Designing a nanobody against Pseudomonas HxsD

How can a binder cover greasy side chains without stranding the polar groups among them, which give up water when the interface closes? That is the problem posed by this part-helix, part-loop site on HxsD, a His-Xaa-Ser system protein from Pseudomonas. The binder is a 112-residue nanobody. All the structures and effects on binding that follow are computed, not measured.

Target sequence, possibly one domain of the protein: MIHEITARMDSKMSWDLSITLDSGIYSLSVVQRVVYALASLLNISVQRSEAVIILYIVPTSLAGEGPTLGFDAARELVQRNLTDFALREEIHRETSGLREIIASAALRGAGI

Starting nanobody: EVQLVESGGGLVQAGGSLRLSCVASGITVGSAILAWYRQPPGNERDWVATIERGIAVYADSVKGRFTVSRDNAKNTLYLQMNSLEPEDTATYYCWDYRNRIWGQGTLVTVSS

Here is the predicted structure of the unmutated complex.
Amino acid sequence: MIHEITARMDSKMSWDLSITLDSGIYSLSVVQRVVYALASLLNISVQRSEAVIILYIVPTSLAGEGPTLGFDAARELVQRNLTDFALREEIHRETSGLREIIASAALRGAGI
Amino acid sequence: EVQLVESGGGLVQAGGSLRLSCVASGITVGSAILAWYRQPPGNERDWVATIERGIAVYADSVKGRFTVSRDNAKNTLYLQMNSLEPEDTATYYCWDYRNRIWGQGTLVTVSS
Repeated sequence: MIHEITARMDSKMSWDLSITLDSGIYSLSVVQRVVYALASLLNISVQRSEAVIILYIVPTSLAGEGPTLGFDAARELVQRNLTDFALREEIHRETSGLREIIASAALRGAGI
Repeated sequence: EVQLVESGGGLVQAGGSLRLSCVASGITVGSAILAWYRQPPGNERDWVATIERGIAVYADSVKGRFTVSRDNAKNTLYLQMNSLEPEDTATYYCWDYRNRIWGQGTLVTVSS
């Protein structure tokens, strides 16, 4: 569950975004995968405390012409990636027993 | 060298549909971070949609009507536009965030 989303726009027409996540729902692994997936678009700083993970997000500082990722796109991409990687992690966890059984069977066959 | 070439624009009646193409060279569309922008006559370029990996996000004005997709075999990004309105009249551009390259644009005119 996402607990809080806050944003700030400054007079230079840039923005920042803070997202507070329940650490019981979103693992650090999920958060790190989101940071990696969006690294070329967003600078994401992660602060972890006992109950929450806080993301501090700004657009990357790219030299040159043309638009950077806007606030609305950034917010939605972060939220969608959080959901996607959290789902992938849950599917991986639900199937981990089967993969262990398959891997164990393969190792026993190869060992012979 | 990265190049993006848009096509598929034209004249269409309100309520109609149109599919735009953005053919890329010098990058792999499947791993790129790409966007559609549009520039209505006499106005600034407006963000339409962004796709990162398999995750697409949309401006509020086009949600539910426009869909982004990719064909990796043709190295092509698509914009499916349904339920077109006269306000959708614009030159549509493809944008590559990493290389900061625009295509030449393709004109869409929606008549009432």

Residues are numbered sequentially along each chain, not by an antibody scheme. The site includes the target's helical residues A37, L38, A73, E76, L77, R80 and N81, and its loop residues S40, L41 and L62 through L69. Mutations are always in the nanobody. Each candidate is made from and compared with the template, the best design so far, which at first is the starting nanobody.

1. I33, in CDR1, packs against target L41. What does I33F do?

Prediction: Binding is greatly impaired, and no reliable complex emerges. Phenylalanine is hydrophobic like isoleucine, but its broad, rigid ring may not fit the space beside the leucine.

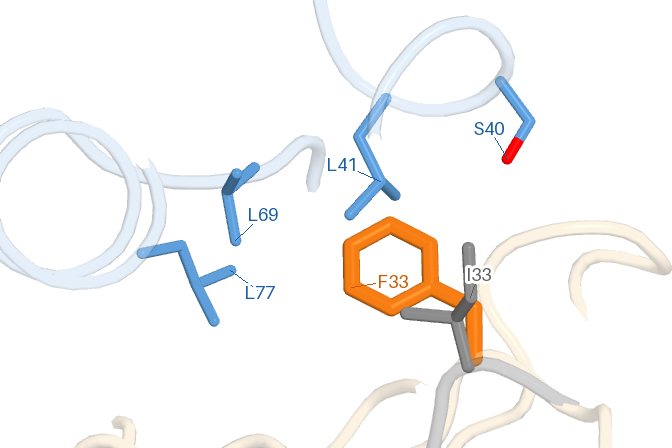
I33F overlaid on the template's pose near target S40, L41, L69 and L77, with the old side chain gray, the new one orange and target residues blue. Here and below, any dashes link polar atoms that lie close in one sampled model; the text follows the consensus of the predictions, so the two can differ.

2. V57 in CDR2 rests on target A73, E76 and L77. In CDR3, Y97 lies against target L41 and L69, while R98 grazes target S40. How do V57T, Y97F and R98W fare together?

Prediction: Affinity falls steeply, and the binder's placement is uncertain. The candidate adds a hydroxyl at a largely nonpolar contact, removes one from the tyrosine and introduces a bulky indole. Any of these could be responsible.

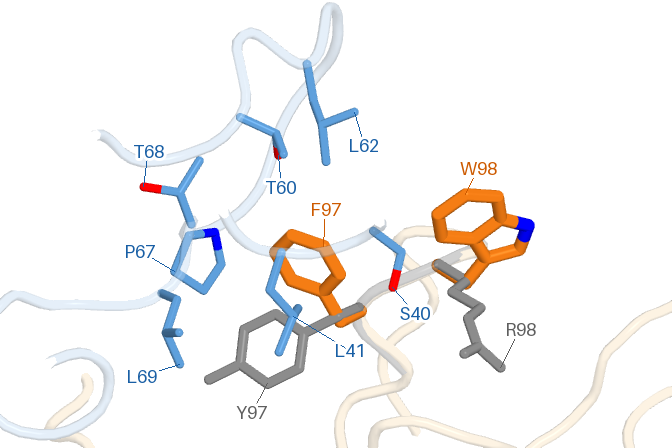
Y97F and R98W overlaid on the template's pose, near target S40, L41, L62 and L69.

3. Y97 spans two target leucines, L41 and L69. What follows from Y97I alone?

Prediction: This is a large loss, with no dependable binding pose. A short, branched side chain probably cannot cover both leucines as a flat ring does.

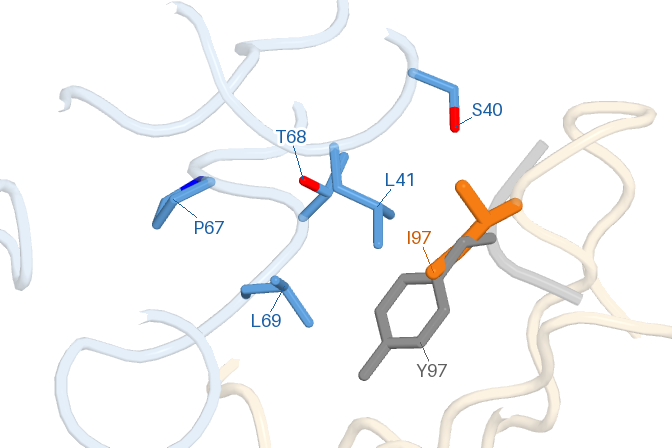
Y97I with target S40, L41, P67, T68 and L69.

4. R100, in CDR3, lies against target L62 and hydrogen-bonds to the backbone of target E65 and G66. What is the effect of R100W?

Prediction: The candidate is a much poorer binder, without a well-defined complex. Arginine offers several hydrogen-bond donors on a flexible stalk. Tryptophan has just one on a rigid ring, and probably cannot engage the loop's carbonyls in the same way.

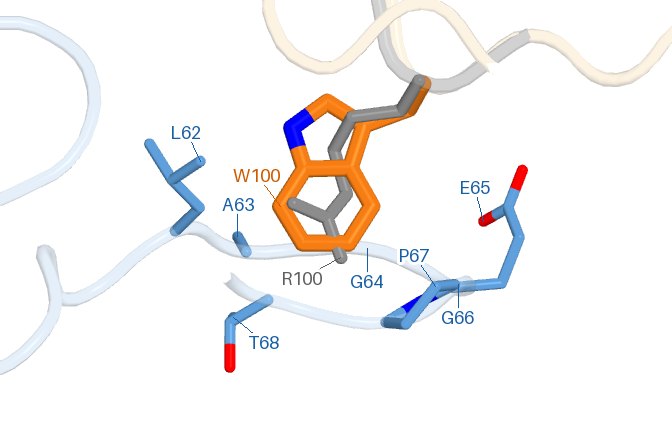
R100W overlaid on the template's pose, beside the target loop from L62 to T68.

5. How does Y97M change the contact that Y97 makes with target L41 and L69?

Prediction: Binding weakens sharply, and the pose is unresolved. Methionine is longer and more adaptable than isoleucine, so greasiness and reach seem insufficient here. The ring's shape, its hydroxyl or both may matter.

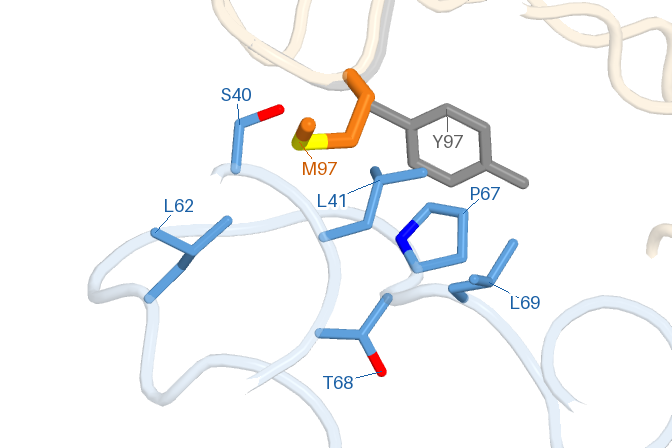
Y97M overlaid on the template's pose, near target L41, L62, T68 and L69.

6. I33K puts a positive charge where isoleucine touches target L41. What results?

Prediction: A large loss results, with no credible docking. Lysine's ammonium group is costly to remove from water, and a leucine offers it nothing in return, which may explain the drop.

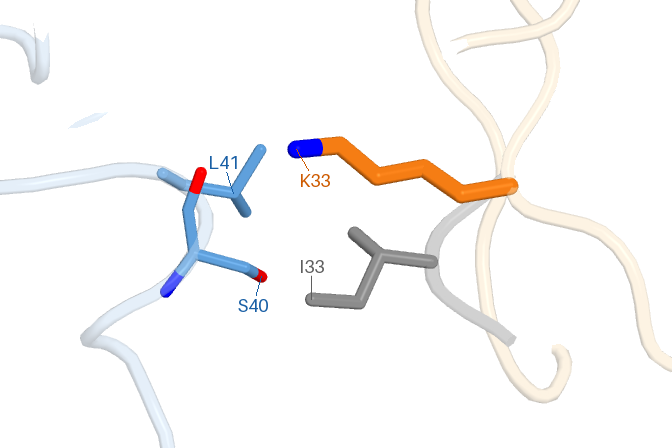
I33K beside target S40 and L41.

7. In CDR3, Y97 covers target L41 and L69, R98 brushes target S40, and R100 holds the target loop at L62, E65 and G66. What comes of Y97G, R98S and R100L?

Prediction: Affinity drops a long way, and no pose can be trusted. Glycine has no side chain to pack, and leucine's cannot hydrogen-bond. Both are plausible causes, though the three mutations cannot be separated.

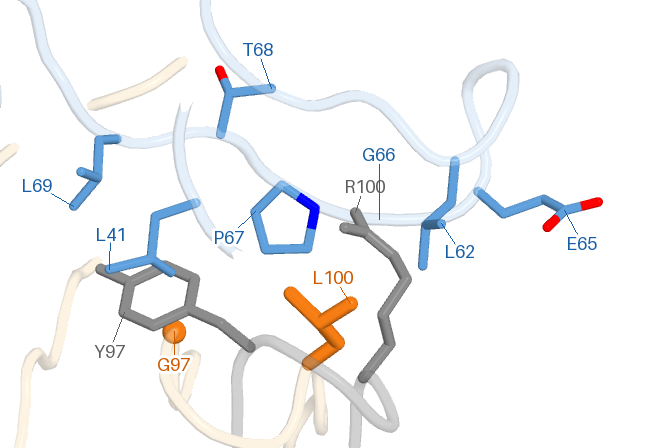
R100L and Y97G with target L41, L62, E65, G66 and L69.

8. E52, in CDR2, packs against target L38 and hydrogen-bonds to target N81. What happens when E52Y joins Y97A and R98N, at the positions facing target L41, L69 and S40?

Prediction: The combination greatly impairs binding and leaves the complex undefined. Losing the ring at 97 could be enough, given the single mutations there, so little is learned about the other two.

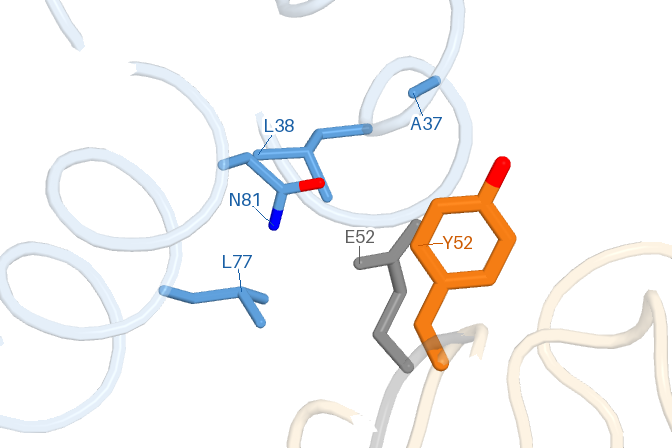
E52Y among target A37, L38, L77 and N81.

9. E52D shortens the acid that reaches target N81, V57I enlarges the side chain on target A73, E76 and L77, and Y97N replaces the ring on target L41 and L69 with an amide. What is the net effect?

Prediction: This is a far poorer binder, with no settled position on the target. The two conservative mutations could disturb a close fit, but the missing tyrosine is again a likely contributor.

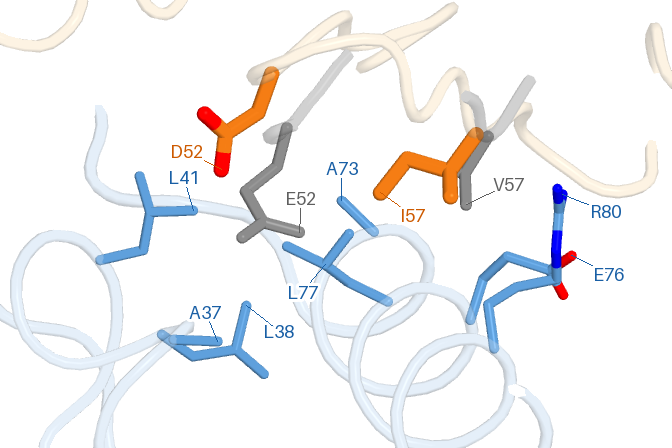
V57I and E52D with target L38, A73, E76, L77 and R80.

10. W95, in CDR3, lies against target G66 and P67. What does W95Q do?

Prediction: Affinity falls heavily, and no convincing complex forms. Glycine and proline present surfaces that suit an aromatic face, and glutamine probably cannot replace that broad contact.

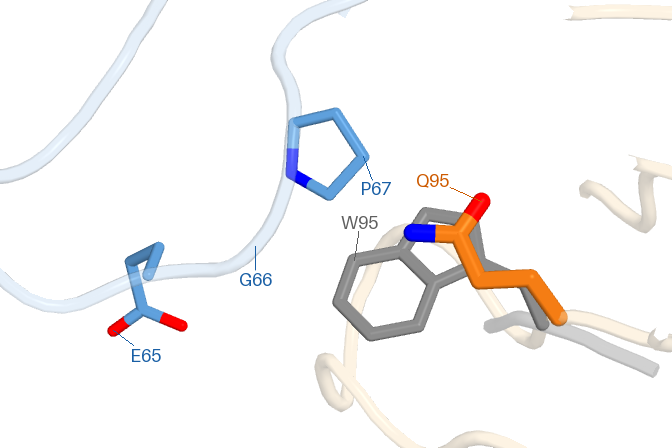
W95Q next to target E65, G66 and P67.

11. I55, in CDR2, packs against target R80, N81 and D84. How does I55M fare with Y97A and R100Y, which alter the contacts to target L41, L69 and the L62–G66 stretch?

Prediction: The loss is large and the binding mode uncertain. Two positions already sensitive to single mutations change at once, so methionine at 55 cannot be judged.

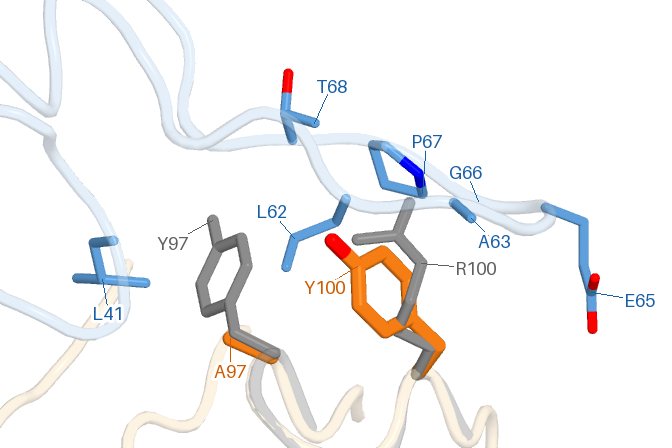
R100Y and Y97A overlaid on the template's pose, near target L41, L62, E65 and G66.

12. I33 touches target L41, E52 contacts target L38 and N81, and R98 skims target S40. What do I33M, E52H and R98N do together?

Prediction: Binding improves, and this candidate becomes the template, carrying all three mutations forward. M33 reaches both target L41 and L69. H52 hydrogen-bonds to the backbone of target A37 in place of the old bond to N81, while N98 only grazes target S40 and L41.

Unchanged residues adjust too. W95 gains a hydrogen bond to the backbone of target P67, Y97 adds contact with target T68, and I55 trades target D84 for L77. A closer overall fit may explain the gain, but no single mutation can be credited.

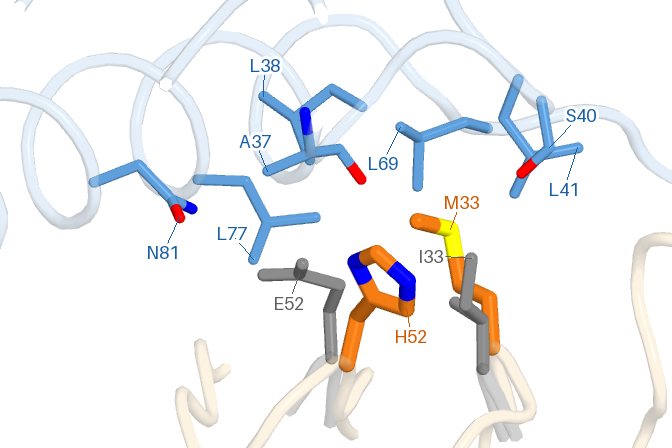
E52H and I33M with target A37, L38, L41, L69 and N81.

13. Y97 now rests on target L41, T68 and L69. What is the effect of Y97T?

Prediction: Binding is severely impaired, with no reliable pose. Threonine keeps a hydroxyl but holds it near the backbone, and is probably too small to span the three residues.

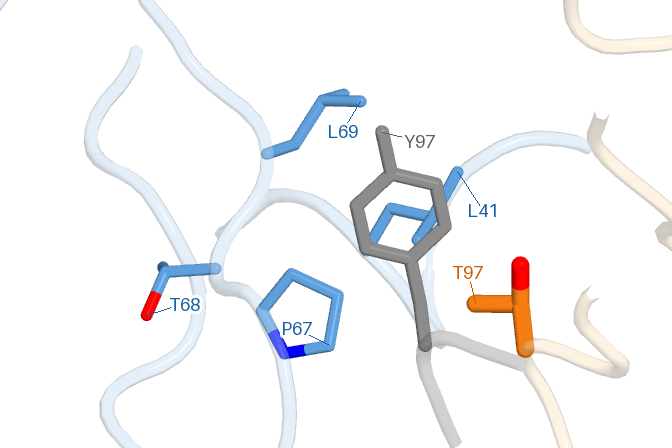
Y97T with target L41, P67, T68 and L69.

14. M33 contacts target L41 and L69. In CDR2, R53 now lies against target A37, and I55 against target L77, R80 and N81. What comes of M33I, R53T and I55L?

Prediction: Affinity falls markedly. I33 keeps target L41 but loses L69, T53 makes no lasting contact, and L55 keeps target R80 and N81 but loses L77. Thinner packing at all three places is a likely cause, though their shares are unknown.

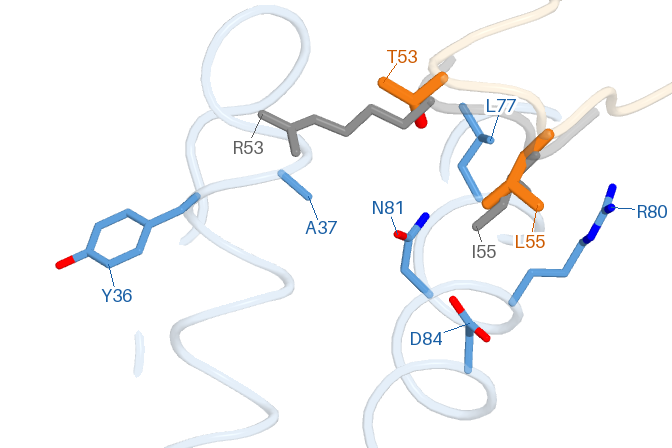
I55L and R53T near target A37, L77, R80 and N81.

15. T50, in CDR2, lightly touches target L69, A73 and L77. W95 packs on target G66 and P67, R100 packs on target L62, and both hydrogen-bond to that loop's backbone. How do T50I, W95H and R100S fare?

Prediction: They make a much poorer binder whose placement is unclear. Shrinking both 95 and 100 probably loosens the hold on the loop, and any separate effect of T50I is hidden.

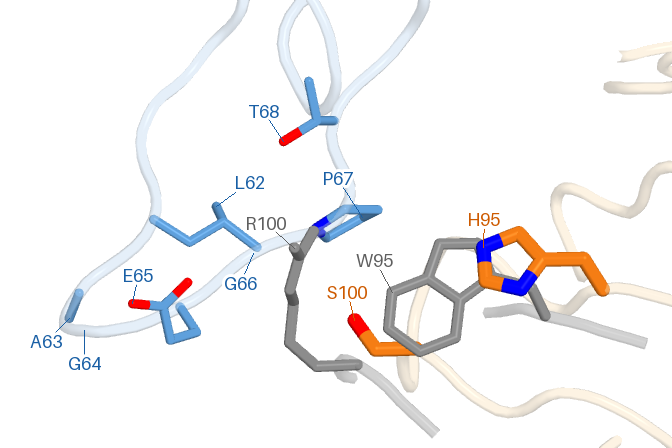
R100S and W95H along the target loop from L62 to T68.

16. M33 packs against target L41 and L69. What happens with M33N, which substitutes a small polar amide?

Prediction: Affinity rises, and the candidate becomes the template. N33 gives up target L69 but keeps L41 and hydrogen-bonds to target S40. T50 now packs on target L69 and H52 on target L38 and L41, while I55 loses target N81.

A compact, neutral amide seems to satisfy the serine while leaving neighbors room to cover the leucines. That reading also fits the losses with bulky phenylalanine and charged lysine, although those were tried on the starting design.

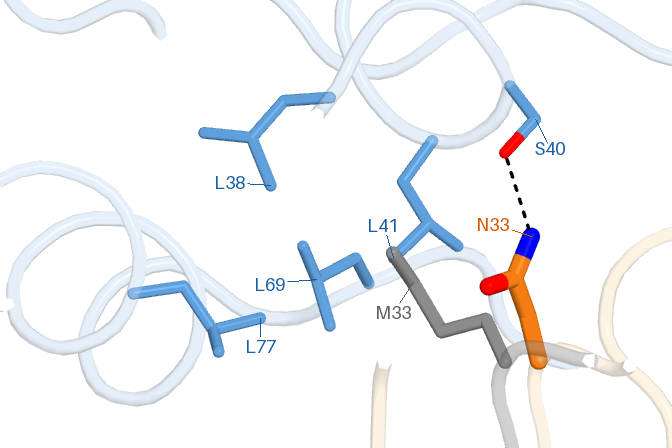
M33N with target L38, S40, L41, L69 and L77.

17. Y97H puts a smaller, more polar ring where tyrosine meets target L41, T68 and L69. What follows?

Prediction: Binding is impaired, though the complex keeps a defined pose. H97 retains target L41 and T68 and touches L62, but loses L69. T50 also loses target L69, H52 loses target L77, and W95 loses its hydrogen bond to target P67. Histidine may stand in partly for tyrosine's ring, although the newer template could also explain why this loss is milder than earlier ones at 97.

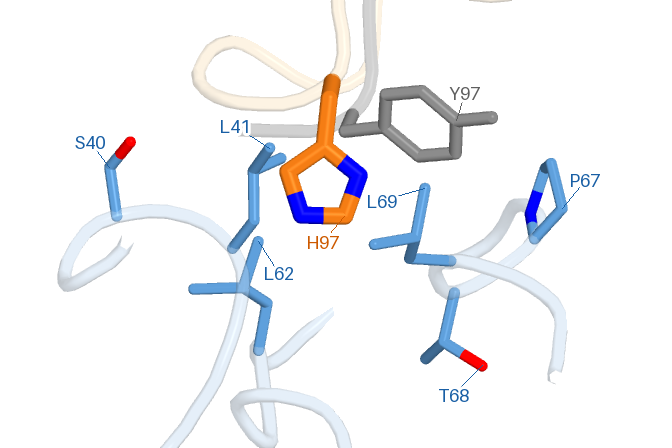
Y97H with target L41, L62, T68 and L69.

18. I55 rests on target L77 and R80. What does I55T do?

Prediction: Affinity is essentially unchanged, and the template keeps I55. T55 touches the same two residues. Both side chains branch at the beta carbon, so the smaller one may supply all the packing needed.

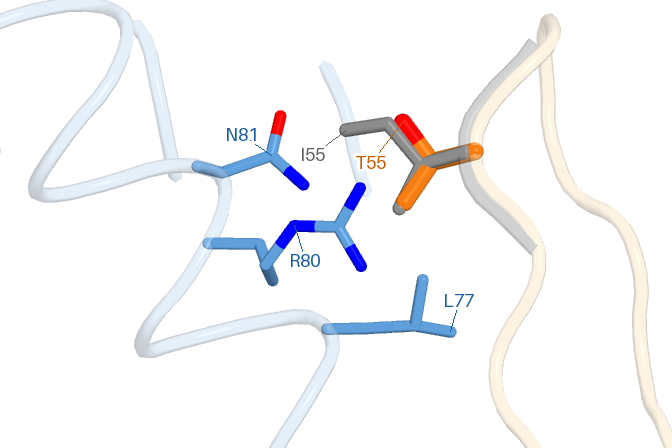
I55T beside target L77, R80 and N81.

The best design overall is candidate 16, which differs from the start by I33N, E52H and R98N. It is a far better predicted binder, and its interface is modelled with confidence.

Final nanobody: EVQLVESGGGLVQAGGSLRLSCVASGITVGSANLAWYRQPPGNERDWVATIHRGIAVYADSVKGRFTVSRDNAKNTLYLQMNSLEPEDTATYYCWDYNNRIWGQGTLVTVSS

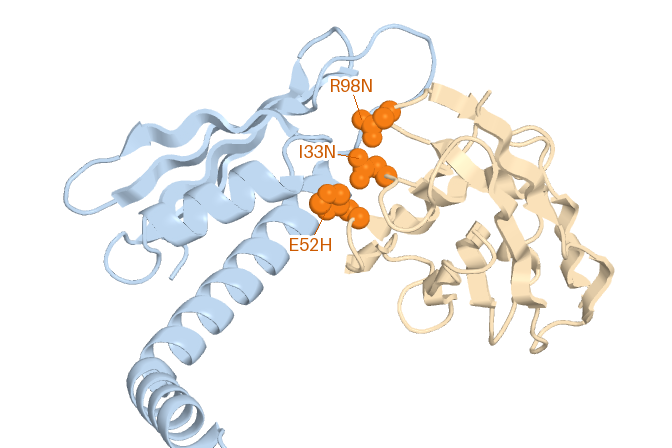
The whole final complex, with the target pale blue, the binder pale orange and the side chains that differ from the start as orange spheres.

What does this target want from a binder? The predictions favor aromatic cover and backbone hydrogen bonds along its L62–L69 loop. Binder W95 lies on target G66 and P67, Y97 spans target L41, T68 and L69, and R100 packs on target L62 while bonding to the backbone of G66 and P67. Framework residues Y37 and W102 add packing on target P67.

Near target S40 and L41, the predictions favor a small, neutral hydrogen-bonding side chain at binder position 33. In the final design, N98 also bonds to the backbone of target S40, and H52 bonds to that of target A37 while packing on L38, L41 and L77. Neither of those two mutations was tested alone.

On the target's A73–R80 helix, binder W47, V57 and I55 provide packing, A56 bonds through its backbone to target R80, and K63 pairs with target E76. Position 55 accepts threonine about as well as isoleucine.

The predictions argue against phenylalanine or lysine at 33, glutamine at 95 and tryptophan at 100. Most consistently, they argue against replacing Y97: every candidate that does so is a poorer predicted binder.